The starting design here is a nanobody, and its target is a CRP-like, cAMP-activated global transcriptional regulator from bacteria. Everything below, structures and outcomes alike, is computed rather than measured, so whether any of these designs really binds is unknown.

Target sequence: MDYLRQPGFMERLSEHERTRLGQICPPNTYRRGDYLFRAGDPCGGLTIVIHGQVKLARLSPSGQERILFIAGPGDLLGTNFLDPDARFRSDGVCLGEVVICPVSRVHVEQVARELPNVPLRLAEVLSRRLSHLEDQLEIAAEPVLLRLGQALLWLVGRFGHEVGEGWHEVGLELRQEDLAALCGTSRVTVTHSLGLLREQGLLEGTRGSYRVRCGGLEAYLQAVAWQE

Starting nanobody: QVQLVESGGGLVQAGGSLRLSCAASRRTPFGSPMAWFRQAPGKEREFVAKIGYFSGAATYGDSVKGRFTISRDNAEYLVYLQMDSLKPEDTAVYYCAAPRFFYLRGSESSVAYWGQGTQVTVSS

A model of the two together, with the target as the first chain:
């Protein structure tokens, strides 16, 4: 039982609604490093992530990568498709094997007419995405160690699993550059912070296959934050 | 959208016991540390207890240490506060609280989500 995951878009649909969407949107498979889209590409509809993870990222004006969100199974991409002349606001890059269902604007509109509860489920997903982005704005003022610890626990909660003795695998392959982009900091700073967590016995594993001692990390962040 | 609902408050005699419960909705960030605060009439809210999500580690305010026990049932989205050896000074409205992140700072200002509160009254 995975208490850290919340129901996704597909889980909130009835069996009839899922079946109908599956008829409309046949799945496509992608590999690590594939771009589903690039920032500025025309956005002609929704994309439903079925399997795997997709990094939503863009470059800052200084050329530094920032990860805005990591989408997993049940998440939606192209969520601004209703805007006039909608275009993707980020790159969408596969972090491993990814299966998606692309749904054109016409099909989304058809589904909304036939299955009127679907727009409500879309709104629920958008609301959760907005809340996540607001939280990321709030945490941006925190020290890097707190931001990194928070990000690691969030990743475990979304994509990870327990591997015994209080350890969890993160559940996806991330480079240190990706962790830096997620935390809005440099790779050098993240590498140093990861080293501190290793010294505390809270992190182990090689690049792309990290394990986190979640109870210990939670307690560590709590002790650091509590002093304030 | 986020909802924490306390229950189990009431009137109890000094030396008695009471168990408070806090239920989180599925949309509440229950995958975080949880805390209890209390507020007596005319006083500021004060920290009572907190419990980690992953660790289950509990921390208590000095005035309740040894008498109160916080626990959680993550599968049922519940947090409890077992209050033993109650004193008239424990009379207050008790609030369930959650932070936005995987940590809670030492003041009420760090709390993102509050319950409505449940009254505990301890008679002498």

Numbering runs sequentially along each chain as shown, so the nanobody numbers aren't from an antibody scheme.

In the model, the nanobody sits mostly on target helices, and its long CDR3 does much of the work. R100 forms salt bridges with target D135 and E138. Next to it, F101 lies against D135, E138, I139 and Q150, and F102 covers Q150, L153 and W154. Y103 reaches L221, Q222 and A225, the backbone of L104 hydrogen-bonds to Q222, and R105 forms salt bridges with E142 and E228. CDR2 covers a second patch: F54 rests on L153, H168, C214 and E218, while S55 sits against G215 and hydrogen-bonds to E218. Framework F47 and CDR2 K50 both touch W226. One awkward spot is R27 in CDR1, close to target R12 with the same charge.

Each design below changes the best one so far, which I'll call the reference.

The first design makes two swaps in CDR3, Y103→V/R105→H. With both in place, the binder likely ranks far below the reference. In the reference, the Y103 ring covers L221, Q222 and A225, while R105 pairs with the acids E142 and E228 and its side chain hydrogen-bonds to the backbone of A225. With the swaps, the model can't settle on a placement for either residue. Valine offers less surface than tyrosine, and histidine is a weaker positive charge than arginine, so either loss could plausibly hurt. Because the two came together, the blame can't be divided. The reference stays as it is.

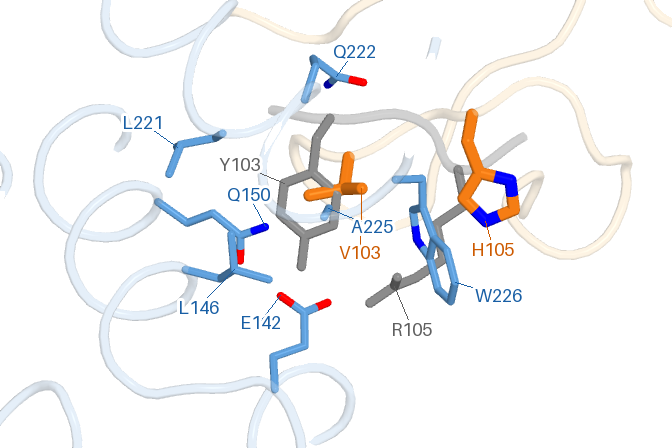
Close-up of Y103→V/R105→H, with the old side chains in gray, the new ones in orange and target residues including E142, L221, Q222 and A225 in blue. Dashes in these pictures mark polar contacts in a single prediction; the discussion ignores those that don't recur across predictions.

Next comes a CDR2 swap, F54→R. Variant F54→R, scored against the target: a predicted loss in affinity, plain but not among the largest. F54 lies on L153, H168, C214 and E218, and its backbone hydrogen-bonds to E218. R54 keeps that backbone bond and its contact with C214 and E218, and it picks up a salt bridge with target D2. What it gives up is the contact with L153 and H168. The likely reading is that one new charge pair doesn't make up for the lost aromatic surface. The reference is unchanged.

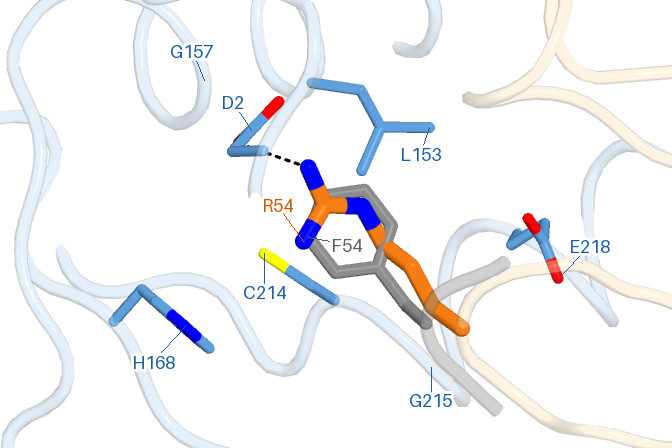
Close-up of F54→R, with target residues including D2, L153, H168, C214 and E218.

Back in CDR3, the swap is F101→N. Introducing it into the binder is predicted to decrease affinity for the target by a large margin. F101 spreads over D135, E138, I139 and Q150, and N101 keeps only Q150. F30 in CDR1 gains a contact with W154, but that evidently doesn't compensate. Asparagine is small and polar, so it probably can't replace the greasy surface that phenylalanine lays along this helix. The swap is dropped.

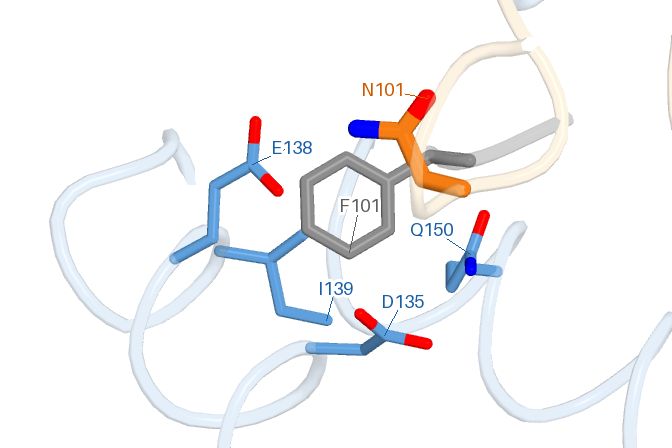
Close-up of F101→N, with target residues D135, E138, I139 and Q150.

Another CDR3 pair follows, Y103→G/L104→S. Against the reference, this variant loses heavily on predicted affinity. Y103 starts with its ring on L221, Q222 and A225, and L104 contributes a hydrogen bond from its backbone to Q222. Neither G103 nor S104 gets a reliable position in the model. Glycine has no side chain to cover anything, and serine is smaller and more polar than leucine, so both changes strip away hydrophobic surface. Which one matters more can't be told from this design alone. The reference carries on.

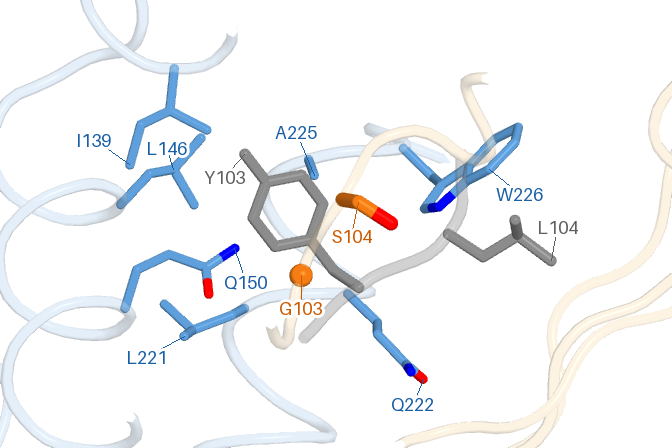
Close-up of Y103→G/L104→S, with target residues including L221, Q222, A225 and W226.

Now S55→R, in CDR2. Of the two, the reference and the S55→R variant, the better predicted binder of the target is the reference, and by a wide margin. S55 is a small residue resting against G215, with hydrogen bonds to E218 from both its backbone and its side chain. R55 has no dependable placement in the model. You might expect a positive charge to like E218, but arginine is far bulkier than serine, and the likeliest problem is a lack of room in a spot that a small side chain already fills. S55 stays.

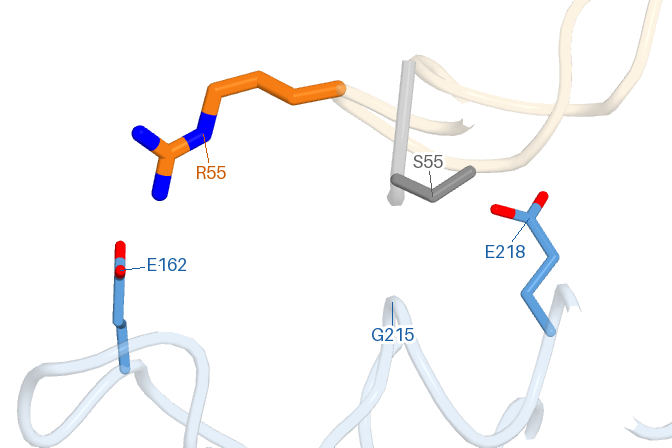
Close-up of S55→R, the variant laid onto the earlier design's pose, with target residues E162, G215 and E218.

L104→K puts a charge in the middle of CDR3. As long as it is included, the binder is expected to underperform the reference, again by a lot. The only contact listed for L104 is the hydrogen bond from its backbone to Q222, which any residue could make in principle. Even so, K104 can't be placed with any certainty. The contacts alone don't explain so large a drop, though a charged side chain replacing a greasy one is a reasonable suspect. Leucine stays in the reference.

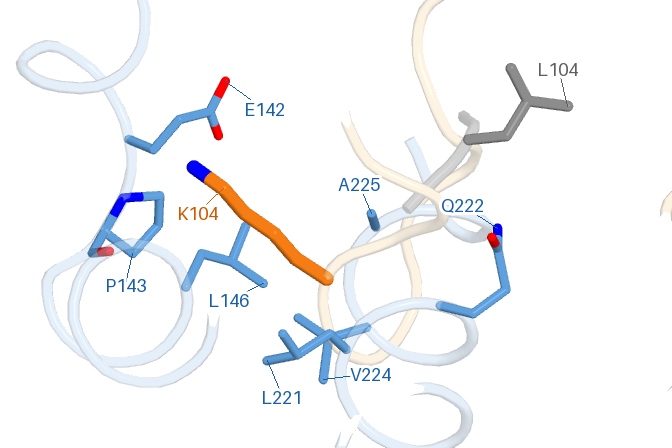
Close-up of L104→K, the variant laid onto the earlier design's pose, with target residues including E142, L221, Q222 and A225.

F101 gets a second look with F101→V, which is hydrophobic this time. With F101→V, the binder likely ranks below the reference, by a plain margin rather than a large one. V101 still touches I139 and Q150 but loses D135 and E138. Nearby, R100 gains a salt bridge with target E134. Compared with asparagine at the same position, valine keeps more contact and is predicted to cost less. That fits the idea that this spot wants hydrophobic surface and that valine simply has too little of it. F101 remains.

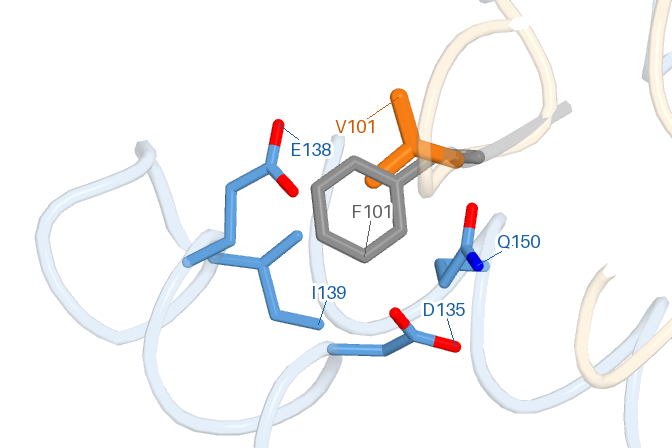
Close-up of F101→V, with target residues D135, E138, I139 and Q150.

R105→F tests the end of the CDR3 stretch on its own. Variant R105→F, scored against the target: a large predicted loss in affinity. R105 has salt bridges with E142 and E228, a side-chain hydrogen bond to the backbone of A225, and contact with A225 itself. F105 has no trustworthy position in the model. Phenylalanine is big enough to cover surface, but it carries no charge, so it can't answer two acids. That is the probable reason for the drop. The reference keeps its arginine.

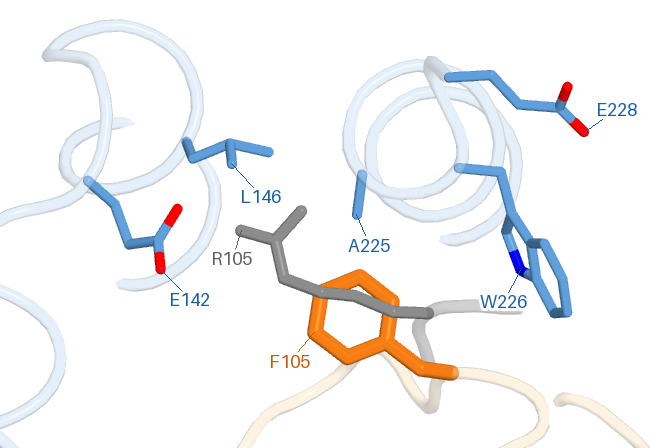
Close-up of R105→F, with target residues E142, L146, A225, W226 and E228.

F102→L trades an aromatic ring for an aliphatic side chain. Introducing it into the binder is predicted to decrease affinity for the target substantially. F102 sits over Q150, L153 and W154, and its backbone hydrogen-bonds to Q150. L102 is still hydrophobic, yet the model finds no stable arrangement for it. Losing the flat aromatic face next to W154 is a plausible cause, which suggests that greasiness alone isn't enough here. F102 stays put.

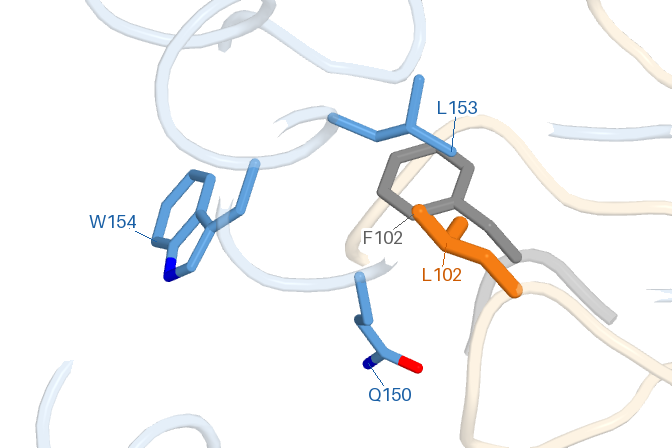
Close-up of F102→L, with target residues Q150, L153 and W154.

Position 104 comes up again with L104→F. Against the reference, the variant wins on predicted affinity by a plain margin. The contacts don't explain it: the backbone hydrogen bond to Q222 is there before and after, and no side-chain contact with the target is listed for either residue. All that can be said safely is that a larger hydrophobic residue is tolerated here, and apparently favored, where lysine was not. L104→F is carried forward, so the reference now has F104.

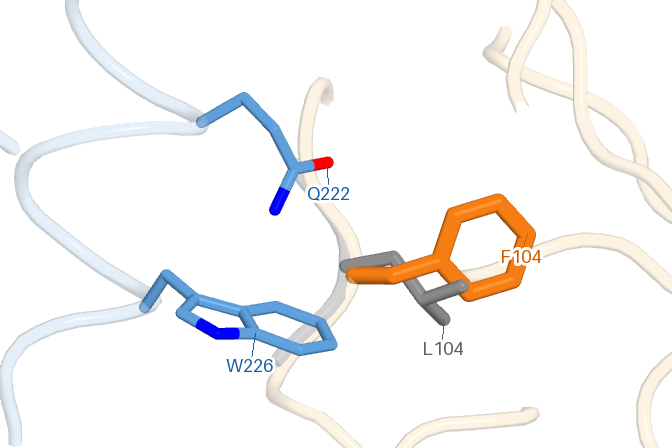
Close-up of L104→F, with target residues Q222 and W226.

The next design pairs a CDR1 swap with a CDR2 swap, G31→T/F54→W. Of the two, the reference and this variant, the better predicted binder of the target is the variant, by a plain margin. G31 makes only slight contact with target L4, and T31 has no lasting contact at all. At position 54, phenylalanine rests on L153, C214 and E218 in the current reference. W54 keeps all three, adds H168, and retains the backbone hydrogen bond to E218. Elsewhere, K50 gains a hydrogen bond to Q222, T59 touches W226 and F102 reaches E218, while Y103 lets go of Q222. Tryptophan's larger aromatic surface is the likelier contributor, but the swaps were made together, so that remains a guess. Both are carried forward.

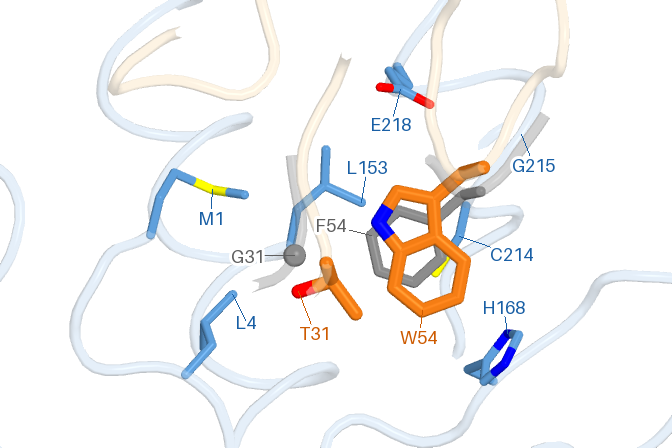
Close-up of G31→T/F54→W, with target residues including L4, L153, H168, C214 and E218.

S32→D adds a negative charge in CDR1. As long as it is included, the binder is predicted to outbind the reference, by a plain margin. S32 has no lasting contact with the target. D32 forms a salt bridge with target R5 and also touches M1, both in the target's N-terminal loop. F30 now meets R5 as well, F47 touches W226, and the S55 side chain hydrogen-bonds to E218. Opposite charges attract, and R5 had no acidic partner listed from this position before, so the new pair is the simplest explanation. S32→D joins the reference.

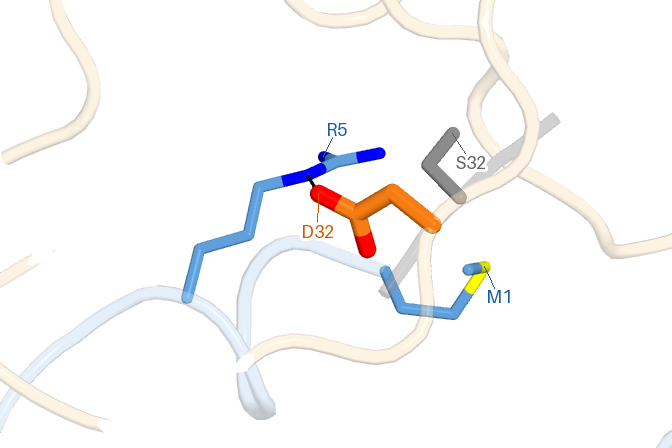
Close-up of S32→D, with target residues M1 and R5.

Staying near that loop, Y113→I changes a residue late in CDR3. With Y113→I, the binder likely ranks alongside the reference. Y113 hydrogen-bonds to target D2 and Q6 and lies against D2 and R5, whereas I113 has only a light touch on D2 and R5. F30 picks up a backbone hydrogen bond to R5 and a contact with G157, which may offset the loss. On this evidence, the tyrosine's hydrogen bonds aren't doing much that the binder can't do without. With no predicted gain, the reference keeps Y113.

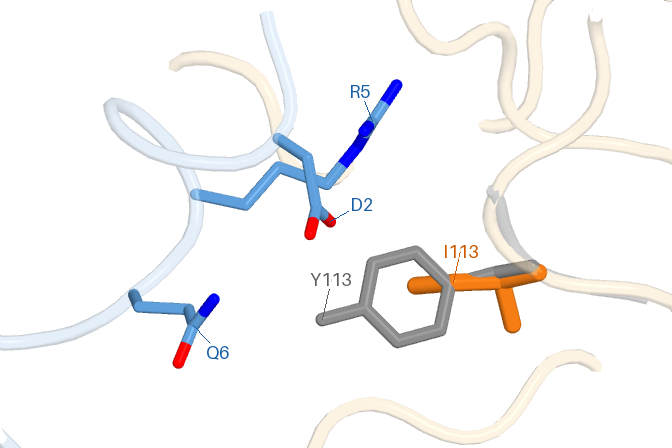
Close-up of Y113→I, with target residues D2, R5 and Q6.

R100→G removes a charged side chain from CDR3. Variant R100→G, scored against the target: a large predicted loss in affinity. R100 holds salt bridges with D135 and E138, and G100 has little more than a graze against D135. The whole pose shifts too: Y103 gains Q222, but F30 and D32 both lose R5, including the D32 salt bridge. Glycine can't pair with two acids, so losing that charge is the likely root of the trouble. R100 stays.

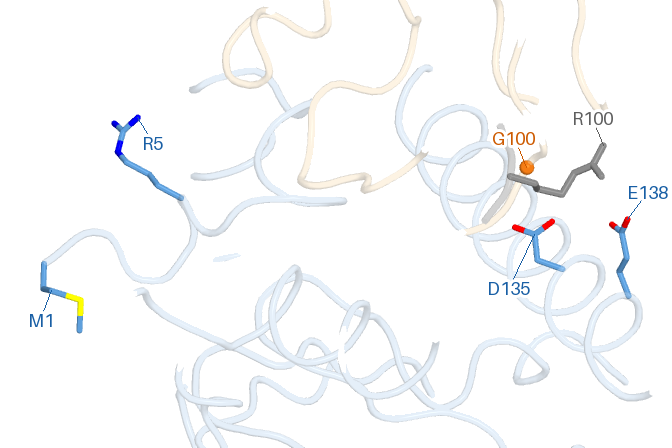
Close-up of R100→G, with target residues M1, R5, D135 and E138.

Y103→L, by itself, asks whether a greasy side chain can stand in for the tyrosine. Introducing it into the binder is predicted to decrease affinity for the target by a large margin. In the current reference, Y103 covers E142, L146, L221 and A225. L103 touches I139, E142 and A225, giving up L146 and L221. The pose shifts, K50 gains W226, and the contacts of F30 and D32 with R5 disappear, salt bridge included. Leucine is hydrophobic but lacks the aromatic ring, and that's probably what is missed. The reference holds.

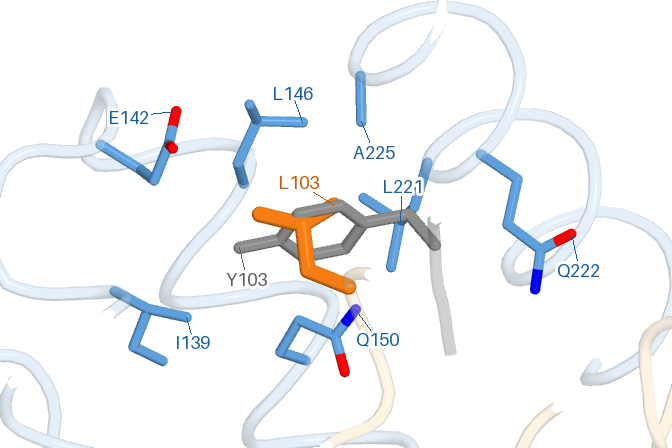
Close-up of Y103→L, with target residues including I139, E142, L146, L221 and A225.

W54→I returns to the CDR2 patch. Against the reference, the variant loses on predicted affinity, and by a lot. W54 lies on V156, H168, C214 and E218. I54 keeps C214 and E218, adds G215, and still makes the backbone hydrogen bond to E218, but it no longer reaches V156 or H168. F102 gains L4, while F30 and D32 lose their packing against R5. Isoleucine is hydrophobic but smaller and not aromatic, so it likely can't span this patch. Tryptophan stays.

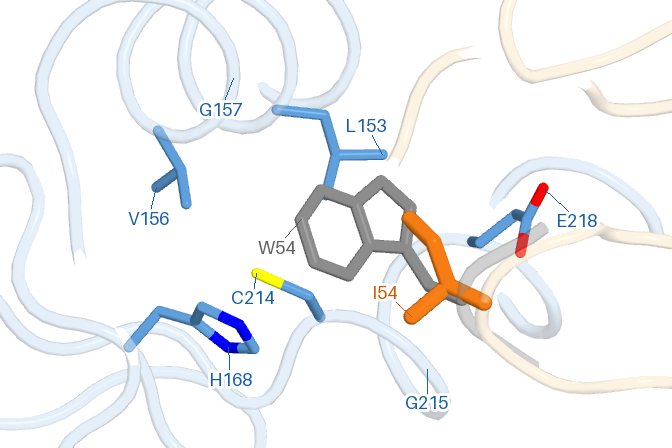
Close-up of W54→I, with target residues including V156, H168, C214, G215 and E218.

That leaves the reference with L104→F, G31→T/F54→W and S32→D as the overall best, predicted to be a far stronger binder than the starting design, with a confidently modeled interface.

Final nanobody: QVQLVESGGGLVQAGGSLRLSCAASRRTPFTDPMAWFRQAPGKEREFVAKIGYWSGAATYGDSVKGRFTISRDNAEYLVYLQMDSLKPEDTAVYYCAAPRFFYFRGSESSVAYWGQGTQVTVSS

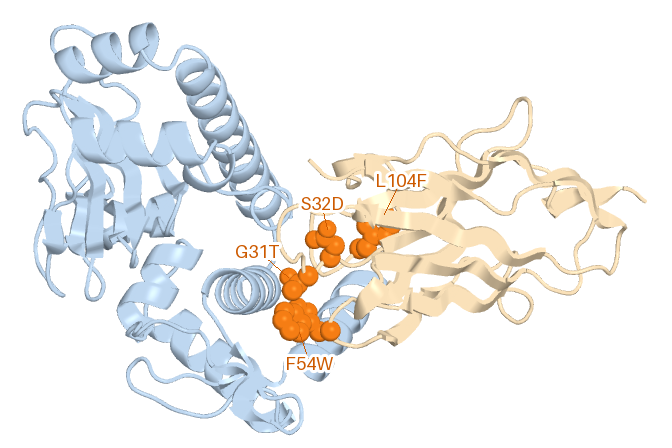
The whole final complex, with the target in pale blue, the binder in pale orange, and the side chains that differ from the start as orange spheres.

So what does this target want from a binder? The predictions favor a CDR3 that alternates charge and aromatic surface. Position 100 needs a positive side chain for D135 and E138; glycine there is costly. Position 101 wants a large hydrophobic one along D135, E138, I139 and Q150, since valine falls short and asparagine falls further. Positions 102 and 103 favor aromatics, and leucine fails at both. Position 105 wants arginine facing E142 and E228: phenylalanine fails there, and histidine fails too, though only in company with Y103→V. Position 104 favors phenylalanine over leucine and rejects lysine, for reasons the contacts don't show.

In CDR2, position 54 calls for a broad aromatic over H168, C214 and E218. Arginine and isoleucine both lose there, while tryptophan looks better than phenylalanine, with the caveat that it arrived together with G31→T. Position 55 should stay small beside G215 and E218, as arginine is strongly disfavored. In CDR1, an acid at position 32 pairs well with R5. Position 113 is more forgiving, since isoleucine does about as well as tyrosine. Above all, avoid shrinking the aromatics or removing the arginines that face the target's acids.